The binder covers a patch of the target made from several neighbouring elements: a helix with an exposed tryptophan, the loop before it, a run of strand rich in leucine that ends in charged residues, and part of a second helix. The middle is greasy and the rim is charged. The target is a universal stress protein from an Anaerolineae bacterium, and the binder is a nanobody. Every structure and every outcome below was computed; each verdict is a model's opinion of the interface, not a laboratory result. Residues are numbered sequentially along each chain.

Target: MRKMLVAVDGSEYSLAAVKAAAKLAAERGIEKVTLLNVIPTTPTPVGPMPTAAAPEDVAAWEVFDQPQAILKQAGVEPLLLLREGDPANEIVEAAKEGGFDLIVVGHRGLSPIKAFLLGSVSNRVVTHAPCSVLVVRPENATHE

Starting nanobody: EVQLVESGGGLVQAGGSLRLSCVASGIINEDNEMAWYRQPPGNERDWVATILGDILSYADSVKGRFTVSRDNAKNTLYLQMNSLEPEDTATYYCWDPQNRIWGQGTLVTVSS

The two are predicted to dock like this:
Amino acid sequence: MRKMLVAVDGSEYSLAAVKAAAKLAAERGIEKVTLLNVIPTTPTPVGPMPTAAAPEDVAAWEVFDQPQAILKQAGVEPLLLLREGDPANEIVEAAKEGGFDLIVVGHRGLSPIKAFLLGSVSNRVVTHAPCSVLVVRPENATHE
Amino acid sequence: EVQLVESGGGLVQAGGSLRLSCVASGIINEDNEMAWYRQPPGNERDWVATILGDILSYADSVKGRFTVSRDNAKNTLYLQMNSLEPEDTATYYCWDPQNRIWGQGTLVTVSS
Repeated sequence: MRKMLVAVDGSEYSLAAVKAAAKLAAERGIEKVTLLNVIPTTPTPVGPMPTAAAPEDVAAWEVFDQPQAILKQAGVEPLLLLREGDPANEIVEAAKEGGFDLIVVGHRGLSPIKAFLLGSVSNRVVTHAPCSVLVVRPENATHE
Repeated sequence: EVQLVESGGGLVQAGGSLRLSCVASGIINEDNEMAWYRQPPGNERDWVATILGDILSYADSVKGRFTVSRDNAKNTLYLQMNSLEPEDTATYYCWDPQNRIWGQGTLVTVSS
């Protein structure tokens, strides 16, 4: 049985990772997939909001909206995990703590140098992961 | 309809401890995530902790001092707060991300 952890950050690269995970889970009869978002340690706090559920109070959770829809359309139940810290470290630690046997991330950084945070995150996750890592390229990866 | 009710807040001296409870009035799937947030006076609501099954996640500001747990038989989420500091003064809320439901909040005041 496979237990999958998919890192998401709202980018098209992380959405490609979610689509690949959804397909793999559906093909393997995996019922649940855990989506992880890591709030970077550089704080950008959401302001005080009325009890009537203001979106900004939960901006970190909104990153899961499209990923959840993708998983649900594939018949896969999404589980949501929010952490704070260094993204690569937190992804690796969550995989250890939850006993995940597959981490799925966006590819970023196929070239030697990339300025995007996700590129450096995927490289470090591959290097330090406690389990197999699936690095996913979007359809337009030939652009890179 | 799911409703969340927090309790256990109060006045405590710095260095003290409190245990907050959040009781759900509906069915909560034990596999689903629940979270704690807090709103310091005059400030924005900040994430504190999330529990997803056996996976526990904490904001850096509370790591090592706070522990989140749940009792599925009682439909109750807990936040154990130790080594409290005046900066922990806030109204504490539980949050159900799947249903997008807040509790009413419970006030914690930490005096120096």

In the starting design, Leu52 and Ile55 of CDR2 covered the target's Leu79, Leu81, Gly98 and Phe100, while Trp95 and Pro97 of CDR3 lay against the target's Trp61. Around them, Asp31 paired with Lys32 of the target and Arg100 with its Asp65. This design was the first incumbent.

## L52N/I55A

Two CDR2 swaps were made together. Leu52 had rested on the target's Leu79 and Leu81, and Ile55 on its Leu81, Gly98 and Phe100. The thing to know about L52N/I55A was that it was predicted to weaken the interaction with the target, so the incumbent stayed. The model did not settle on a reliable placement, so no new contacts could be read. A likely reason is that a polar side chain and a very short one gave up greasy cover over a greasy surface. The two effects could not be separated.

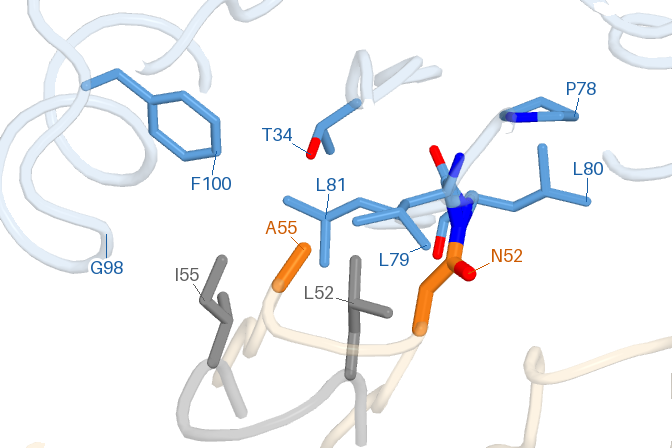
Close-up of L52N/I55A, with the old side chains in gray, the new ones in orange and the target's Thr34, Pro78, Leu79, Leu80, Leu81, Gly98 and Phe100 in blue. Dashes in these pictures mark polar contacts in a single prediction; some don't hold up in repeat predictions, and the text doesn't count them.

## L52F/A59Y

Here Leu52, seated on Leu79 and Leu81 of the target, became phenylalanine, and Ala59, which only grazed the target's Glu84, became tyrosine. L52F/A59Y seemed, by prediction, to diminish affinity, and the incumbent was kept. Again the modelled complex was too uncertain to show what the new side chains touched. Both swaps added an aromatic ring, and the extra bulk may have been hard to fit, though this design could not say at which position.

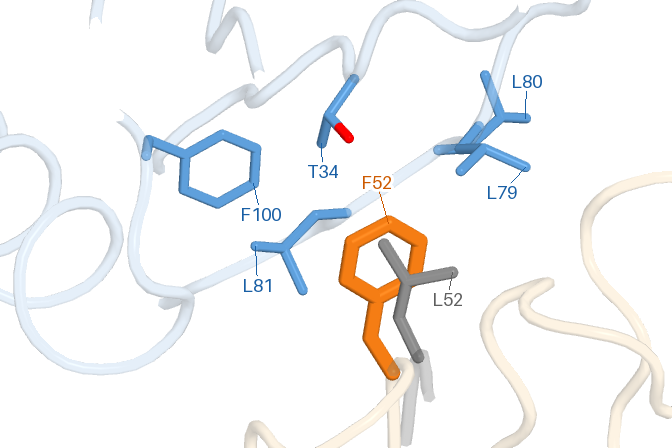
Close-up of L52F, with the target's Thr34, Leu79, Leu80, Leu81 and Phe100.

## L56G/S57T

Leu56 made a hydrogen bond to the target's Arg83 through its own backbone. Next to it, the side chain of Ser57 hydrogen-bonded to Arg83 and to the backbone of Leu82, and also lay against Arg83. With L56G/S57T, the binder was expected to bind less tightly, and neither swap was carried forward. No trustworthy arrangement emerged. Glycine makes a loop more flexible and threonine is bulkier than serine; either might have disturbed this stretch, but the pair left the cause open.

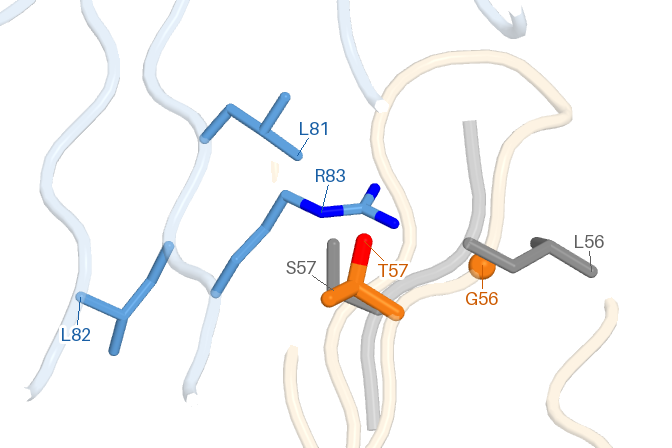
Close-up of L56G/S57T laid onto the earlier design's pose, with the target's Leu81, Leu82 and Arg83.

## S57D

This single swap put a negative charge where Ser57 had bonded to Arg83 and the backbone of Leu82. The thing to know about S57D was that it was predicted to weaken the interaction with the target; the incumbent stood. The model offered no dependable view of Asp57's contacts. Arg83 might have been expected to welcome an acid, but the target's Glu84 is its immediate neighbour, and repulsion from it is one plausible reason for the loss.

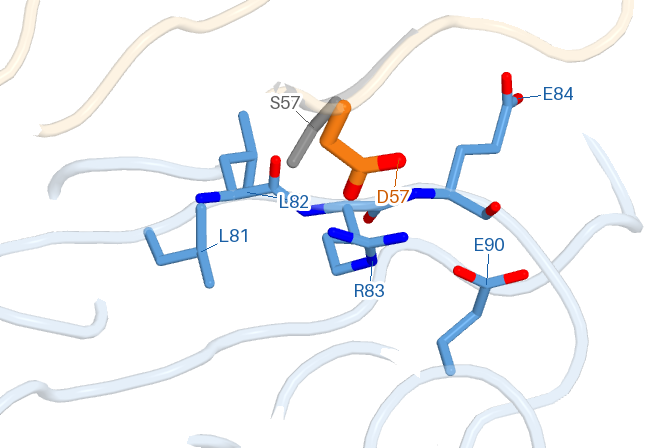
Close-up of S57D laid onto the earlier design's pose, with the target's Leu81, Leu82, Arg83, Glu84 and Glu90.

## Y58F

Tyr58, also in CDR2, sat at the margin and made only slight contact with the target's Glu84. The swap removed its hydroxyl group and kept the ring. Y58F seemed to leave predicted affinity about where it was, so the incumbent was retained. Phe58 still only skimmed Glu84, while Ser57 lost its hydrogen bond to the backbone of Leu82. The small effect probably reflects how little the hydroxyl had been doing against the target.

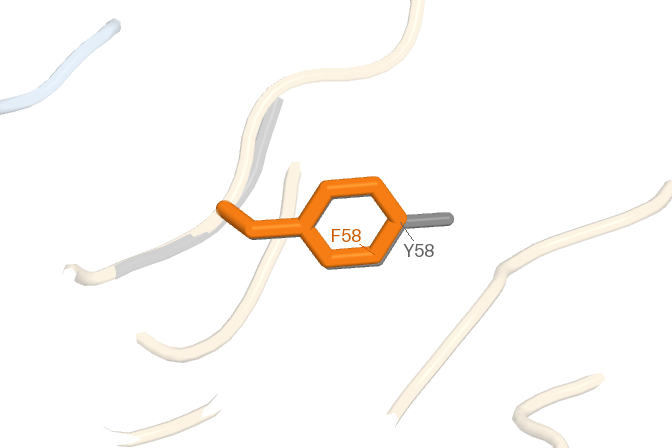
Close-up of Y58F, where no target residue lies close enough to be drawn.

## Q98Y

Gln98 of CDR3 lay lightly over the target's Gln68, Pro78 and Leu80, and the swap replaced it with a large aromatic residue. With Q98Y, the binder was expected to bind less tightly, and glutamine was kept. The position of the new tyrosine could not be modelled with confidence. Its greater bulk may not have been accommodated there, but no contacts were available to test that idea.

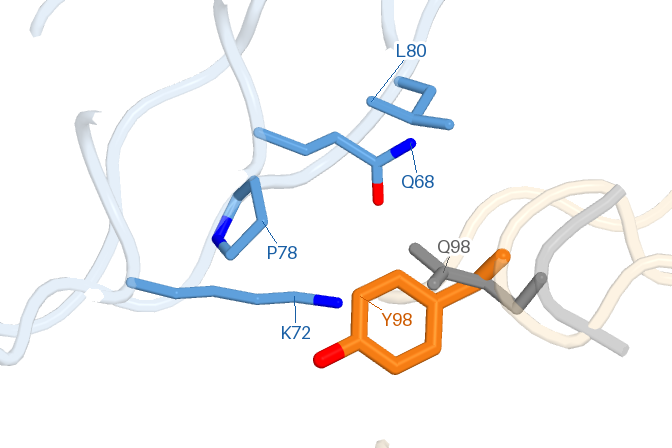
Close-up of Q98Y, with the target's Gln68, Lys72, Pro78 and Leu80.

## L52F

This design tested phenylalanine at position 52 alone, with Ala59 left in place. The leucine it replaced touched Leu79 and Leu81 of the target. The thing to know about L52F was that it was predicted to weaken the interaction with the target even without a second swap, and the incumbent was unchanged. The model was once more unsure how the complex sat. Phenylalanine is as greasy as the site would seem to want, so its larger, flat ring is the likelier difficulty.

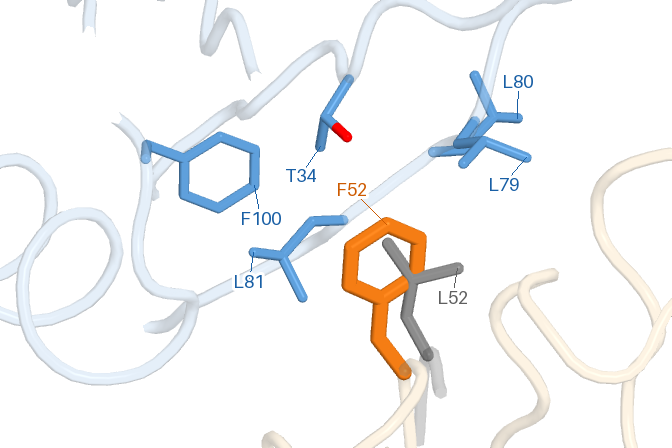
Close-up of L52F as a single swap, with the target's Thr34, Leu79, Leu80, Leu81 and Phe100.

## E33S/Y58Q

Glu33 of CDR1 hydrogen-bonded through its side chain to the backbone of the target's Leu80 and rested on that leucine. Tyr58 still only skirted Glu84. The swaps made the first residue small and uncharged and the second polar without a ring. E33S/Y58Q seemed to enhance predicted affinity by a large margin, and both swaps passed into a new incumbent. Ser33 kept the hydrogen bond and the contact with Leu80, Gln58 still met Glu84 only lightly, and Gln98 now lay against Leu80. Ser57 lost its bond to the backbone of Leu82. One possible reason is that serine kept the useful bond without burying a charge beside leucine, but the share due to Y58Q is unknown.

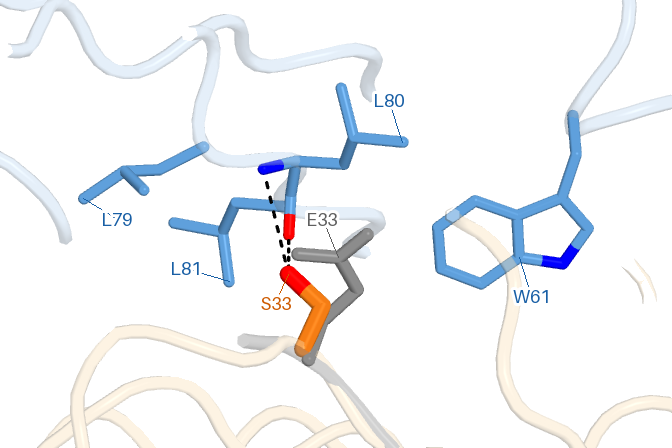
Close-up of E33S, with the target's Trp61, Leu79, Leu80 and Leu81.

## L52Y/L56I

Leu52 still covered the target's Leu79 and Leu81, and Leu56 lay loosely near Arg83 and Glu97. With L52Y/L56I, the binder was expected to bind less tightly, and the incumbent held. This happened although Tyr52 gained a hydrogen bond to Thr34 and touched Leu79, Leu81 and Phe100. Elsewhere, Asp31 lost its packing against Lys32, Ser33 against Leu80 and Trp47 against Arg83. The larger residue at 52 may have gained its contacts at its neighbours' expense, though L56I was not tested separately.

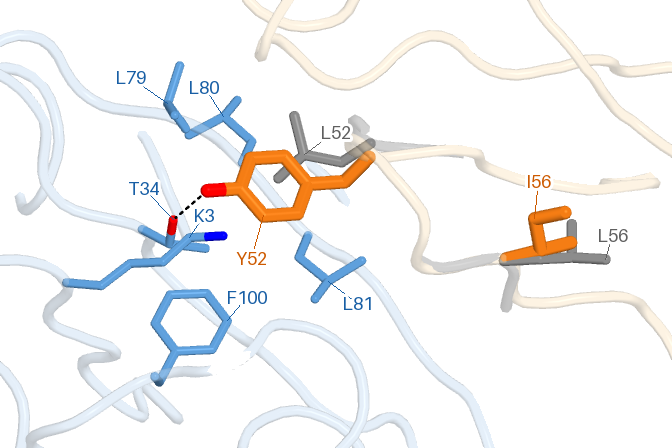
Close-up of L52Y/L56I, with the target's Lys3, Thr34, Leu79, Leu80, Leu81 and Phe100.

## T50M

Thr50, at the start of CDR2, made only faint contact with the target's Trp61, Leu81 and Leu82. The swap gave it a longer, nonpolar side chain. The thing to know about T50M was that it was predicted to strengthen the interaction with the target, and it became part of the incumbent. Met50 sat firmly against all three residues. Ser57 regained its bond to the backbone of Leu82 but lost the one to Arg83. The added greasy contact is the simplest explanation.

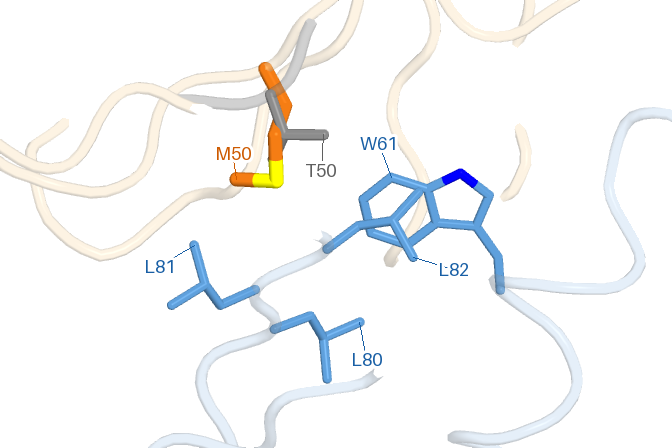
Close-up of T50M, with the target's Trp61, Leu80, Leu81 and Leu82.

## L52M

Leu52 remained against Leu79 and Leu81, and methionine offered a longer nonpolar side chain in its place. L52M seemed to diminish predicted affinity, and leucine was retained. Met52 kept both leucine contacts and added Thr34, while Asp31 lost its packing against Lys32. These contacts do not clearly explain the result; a modest disturbance of neighbouring CDR1 is possible.

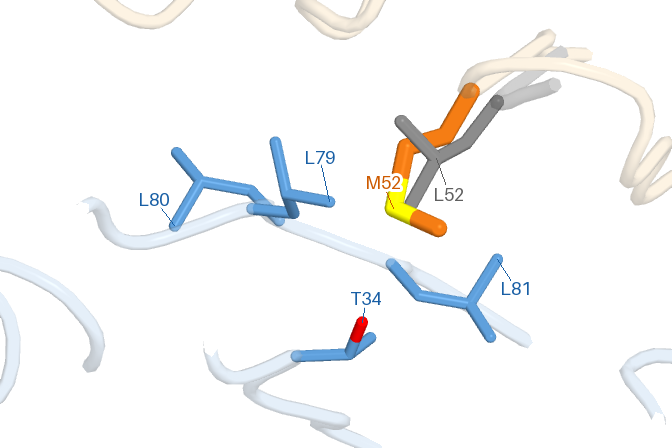
Close-up of L52M, with the target's Thr34, Leu79, Leu80 and Leu81.

## S57G

Ser57 now bonded to the backbone of Leu82 and lay against Arg83. Glycine removed the side chain responsible. With S57G, the binder was expected to bind more tightly, and the swap was carried forward. Gly57 itself only brushed Leu82 and Arg83. Around it, however, Trp47 reached the target's Ile39, the backbone of Leu56 bonded to Arg83, and Lys63 bonded to the backbone of Glu84. The smaller residue may have let its neighbours settle better, more than repaying the lost bond.

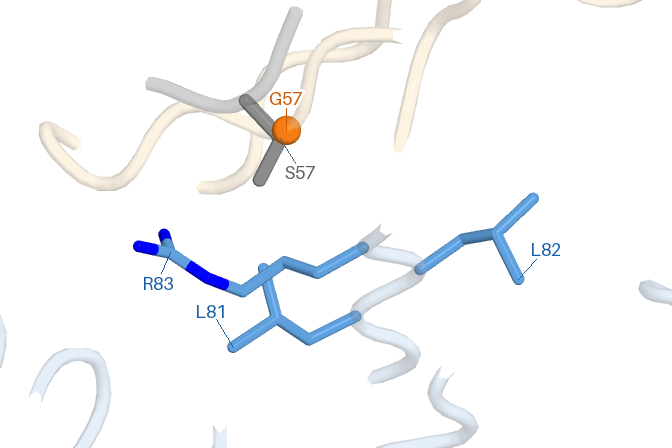
Close-up of S57G, with the target's Leu81, Leu82 and Arg83.

## G53E/P97Q

Gly53 had no lasting contact with the target, whereas Pro97 lay against its Trp61. The swaps introduced an acid in CDR2 and a polar side chain in CDR3. The thing to know about G53E/P97Q was that it was predicted to leave the interaction with the target about as it was, so neither swap was adopted. Glu53 formed a salt bridge with the target's Lys3, and Gln97 kept Trp61 and added Leu80. Salt bridges exposed to water often contribute little, which may be why the extra contacts brought no visible benefit.

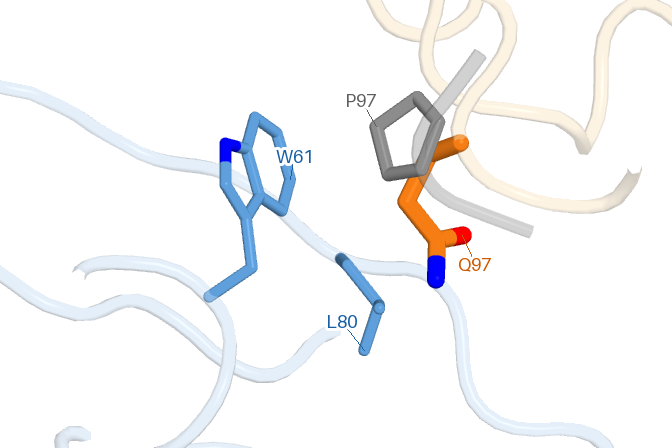
Close-up of P97Q, with the target's Trp61 and Leu80.

## I55M/L56T

Ile55 covered Leu81, Gly98 and Phe100 of the target, and Leu56 bonded to Arg83 through its backbone. The swaps lengthened the first side chain and made the second smaller and more polar. I55M/L56T seemed to enhance predicted affinity, and both were carried into the incumbent. Met55 kept every contact of the isoleucine and extended to Ala94 and Glu97 on the second helix. Thr56 preserved the backbone bond to Arg83. The wider reach of methionine is a plausible source of the gain, but the two swaps were never separated.

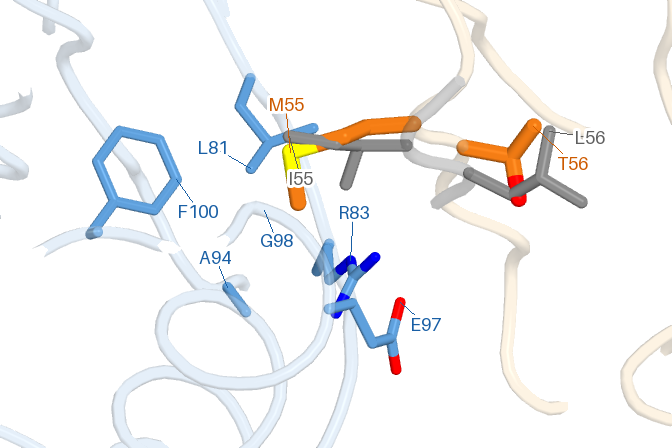
Close-up of I55M/L56T, with the target's Leu81, Arg83, Ala94, Glu97, Gly98 and Phe100.

## S33G

By this point Ser33 packed against the target's Trp61 and its side chain bonded to the backbone of Leu80. Glycine could do neither through a side chain. With S33G, the binder was expected to bind less tightly, and serine stayed. Gly33 had no lasting contact with the target, Asp31 drew away from Leu79, and Met55 lost Ala94. The missing hydrogen bond is the most direct explanation.

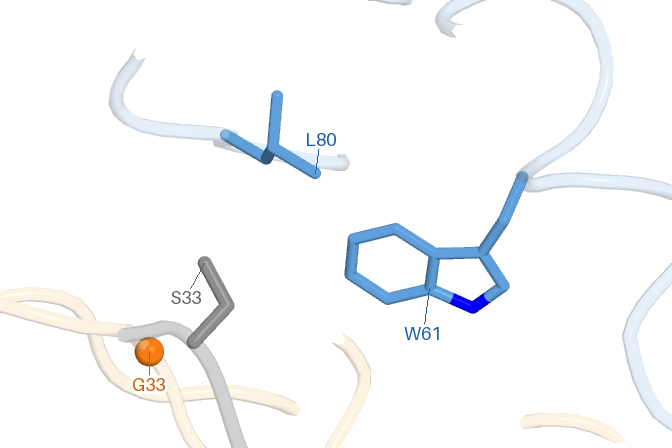
Close-up of S33G, with the target's Trp61 and Leu80.

## D31L/G57R

Asp31 formed a salt bridge with the target's Lys32 and packed on Lys32 and Leu79, although Glu77, of like charge, was nearby. Gly57 only brushed Leu82 and Arg83. The swaps removed the first charge and added a large positive residue at the second site. The thing to know about D31L/G57R was that it was predicted to weaken the interaction with the target severely, and the incumbent remained. The binder took up a different pose, in which Leu31 had no steady partner and Arg57 paired with Glu56 and Glu84 while touching Pro55. Losing the Lys32 pairing and crowding position 57 could each have contributed.

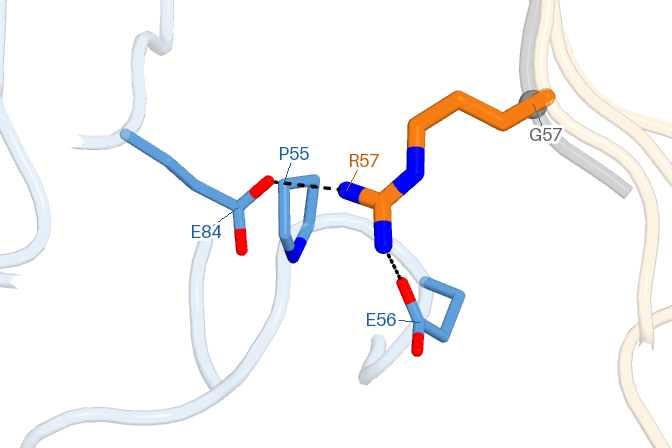
Close-up of G57R, with the old binder laid onto the new pose and the target's Pro55, Glu56 and Glu84.

## G57R/A59P

Arginine was placed at position 57 again, this time with Ala59, which lightly met Glu84, changed to proline. G57R/A59P seemed to diminish predicted affinity greatly, and neither swap was kept. The pose shifted. Arg57 paired with the target's Glu90 but also crowded Arg83, a residue of the same charge, and Pro59 found no lasting contact. Asn29 gained contact with Glu77, while Ser33 lost Trp61 and Tyr37 lost Asp57. Bulk and repulsion at position 57 are likely contributors, with the effect of proline unresolved.

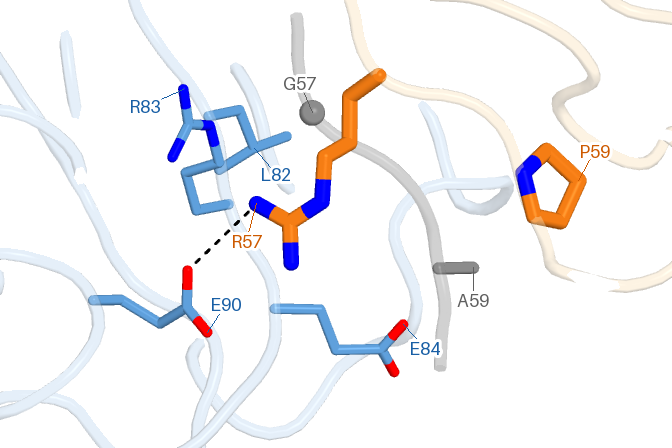
Close-up of G57R/A59P, with the target's Leu82, Arg83, Glu84 and Glu90.

## The best design

The best design was the incumbent formed by I55M/L56T, which also carried E33S, Y58Q, T50M and S57G. Its predicted binding was far better than that of the starting nanobody, and its modelled interface was confident.

Best nanobody: EVQLVESGGGLVQAGGSLRLSCVASGIINEDNSMAWYRQPPGNERDWVAMILGDMTGQADSVKGRFTVSRDNAKNTLYLQMNSLEPEDTATYYCWDPQNRIWGQGTLVTVSS

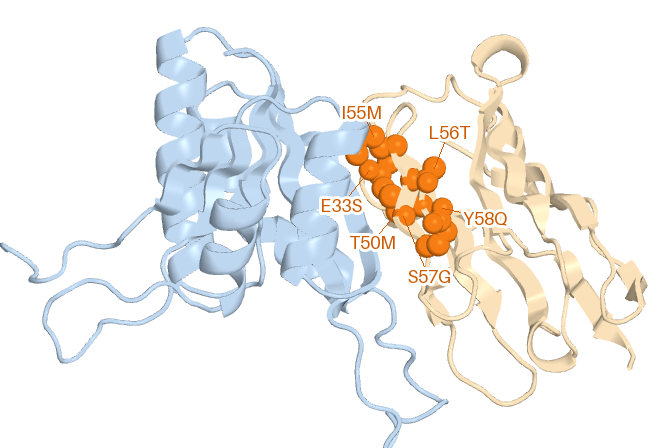
The whole complex, with the target in pale blue, the binder in pale orange and the side chains that differ from the start shown as orange spheres.

## What this surface favored

The predictions favored a binder with a closely fitted greasy centre. At position 52, leucine over the target's Leu79 and Leu81 outperformed phenylalanine and methionine as single swaps; asparagine and tyrosine also fared worse, though each came with a second change. Position 50 favored methionine against Trp61, Leu81 and Leu82. Position 55 appeared to suit a long nonpolar side chain reaching the second helix, with the doubt that I55M arrived beside L56T.

Position 33 favored a small polar residue able to bond to the backbone of Leu80: glycine was worse, and serine came in with a large gain shared with Y58Q. Position 57 favored glycine. Aspartate was worse there, as were threonine and arginine in paired designs, so bulk and charge are best avoided.

At the rim, the models kept Asp31 beside Lys32 and Arg100 beside Asp65. Asp31 was changed only alongside G57R, and Arg100 was never tested, so their importance is inferred. Trp95 against Val58 and Trp61 was likewise untested. Finally, added contacts were not a reliable guide: L52Y/L56I and G53E/P97Q both gained some without a predicted improvement. The predictions favored preserving the fit of the whole surface over adding one more bond.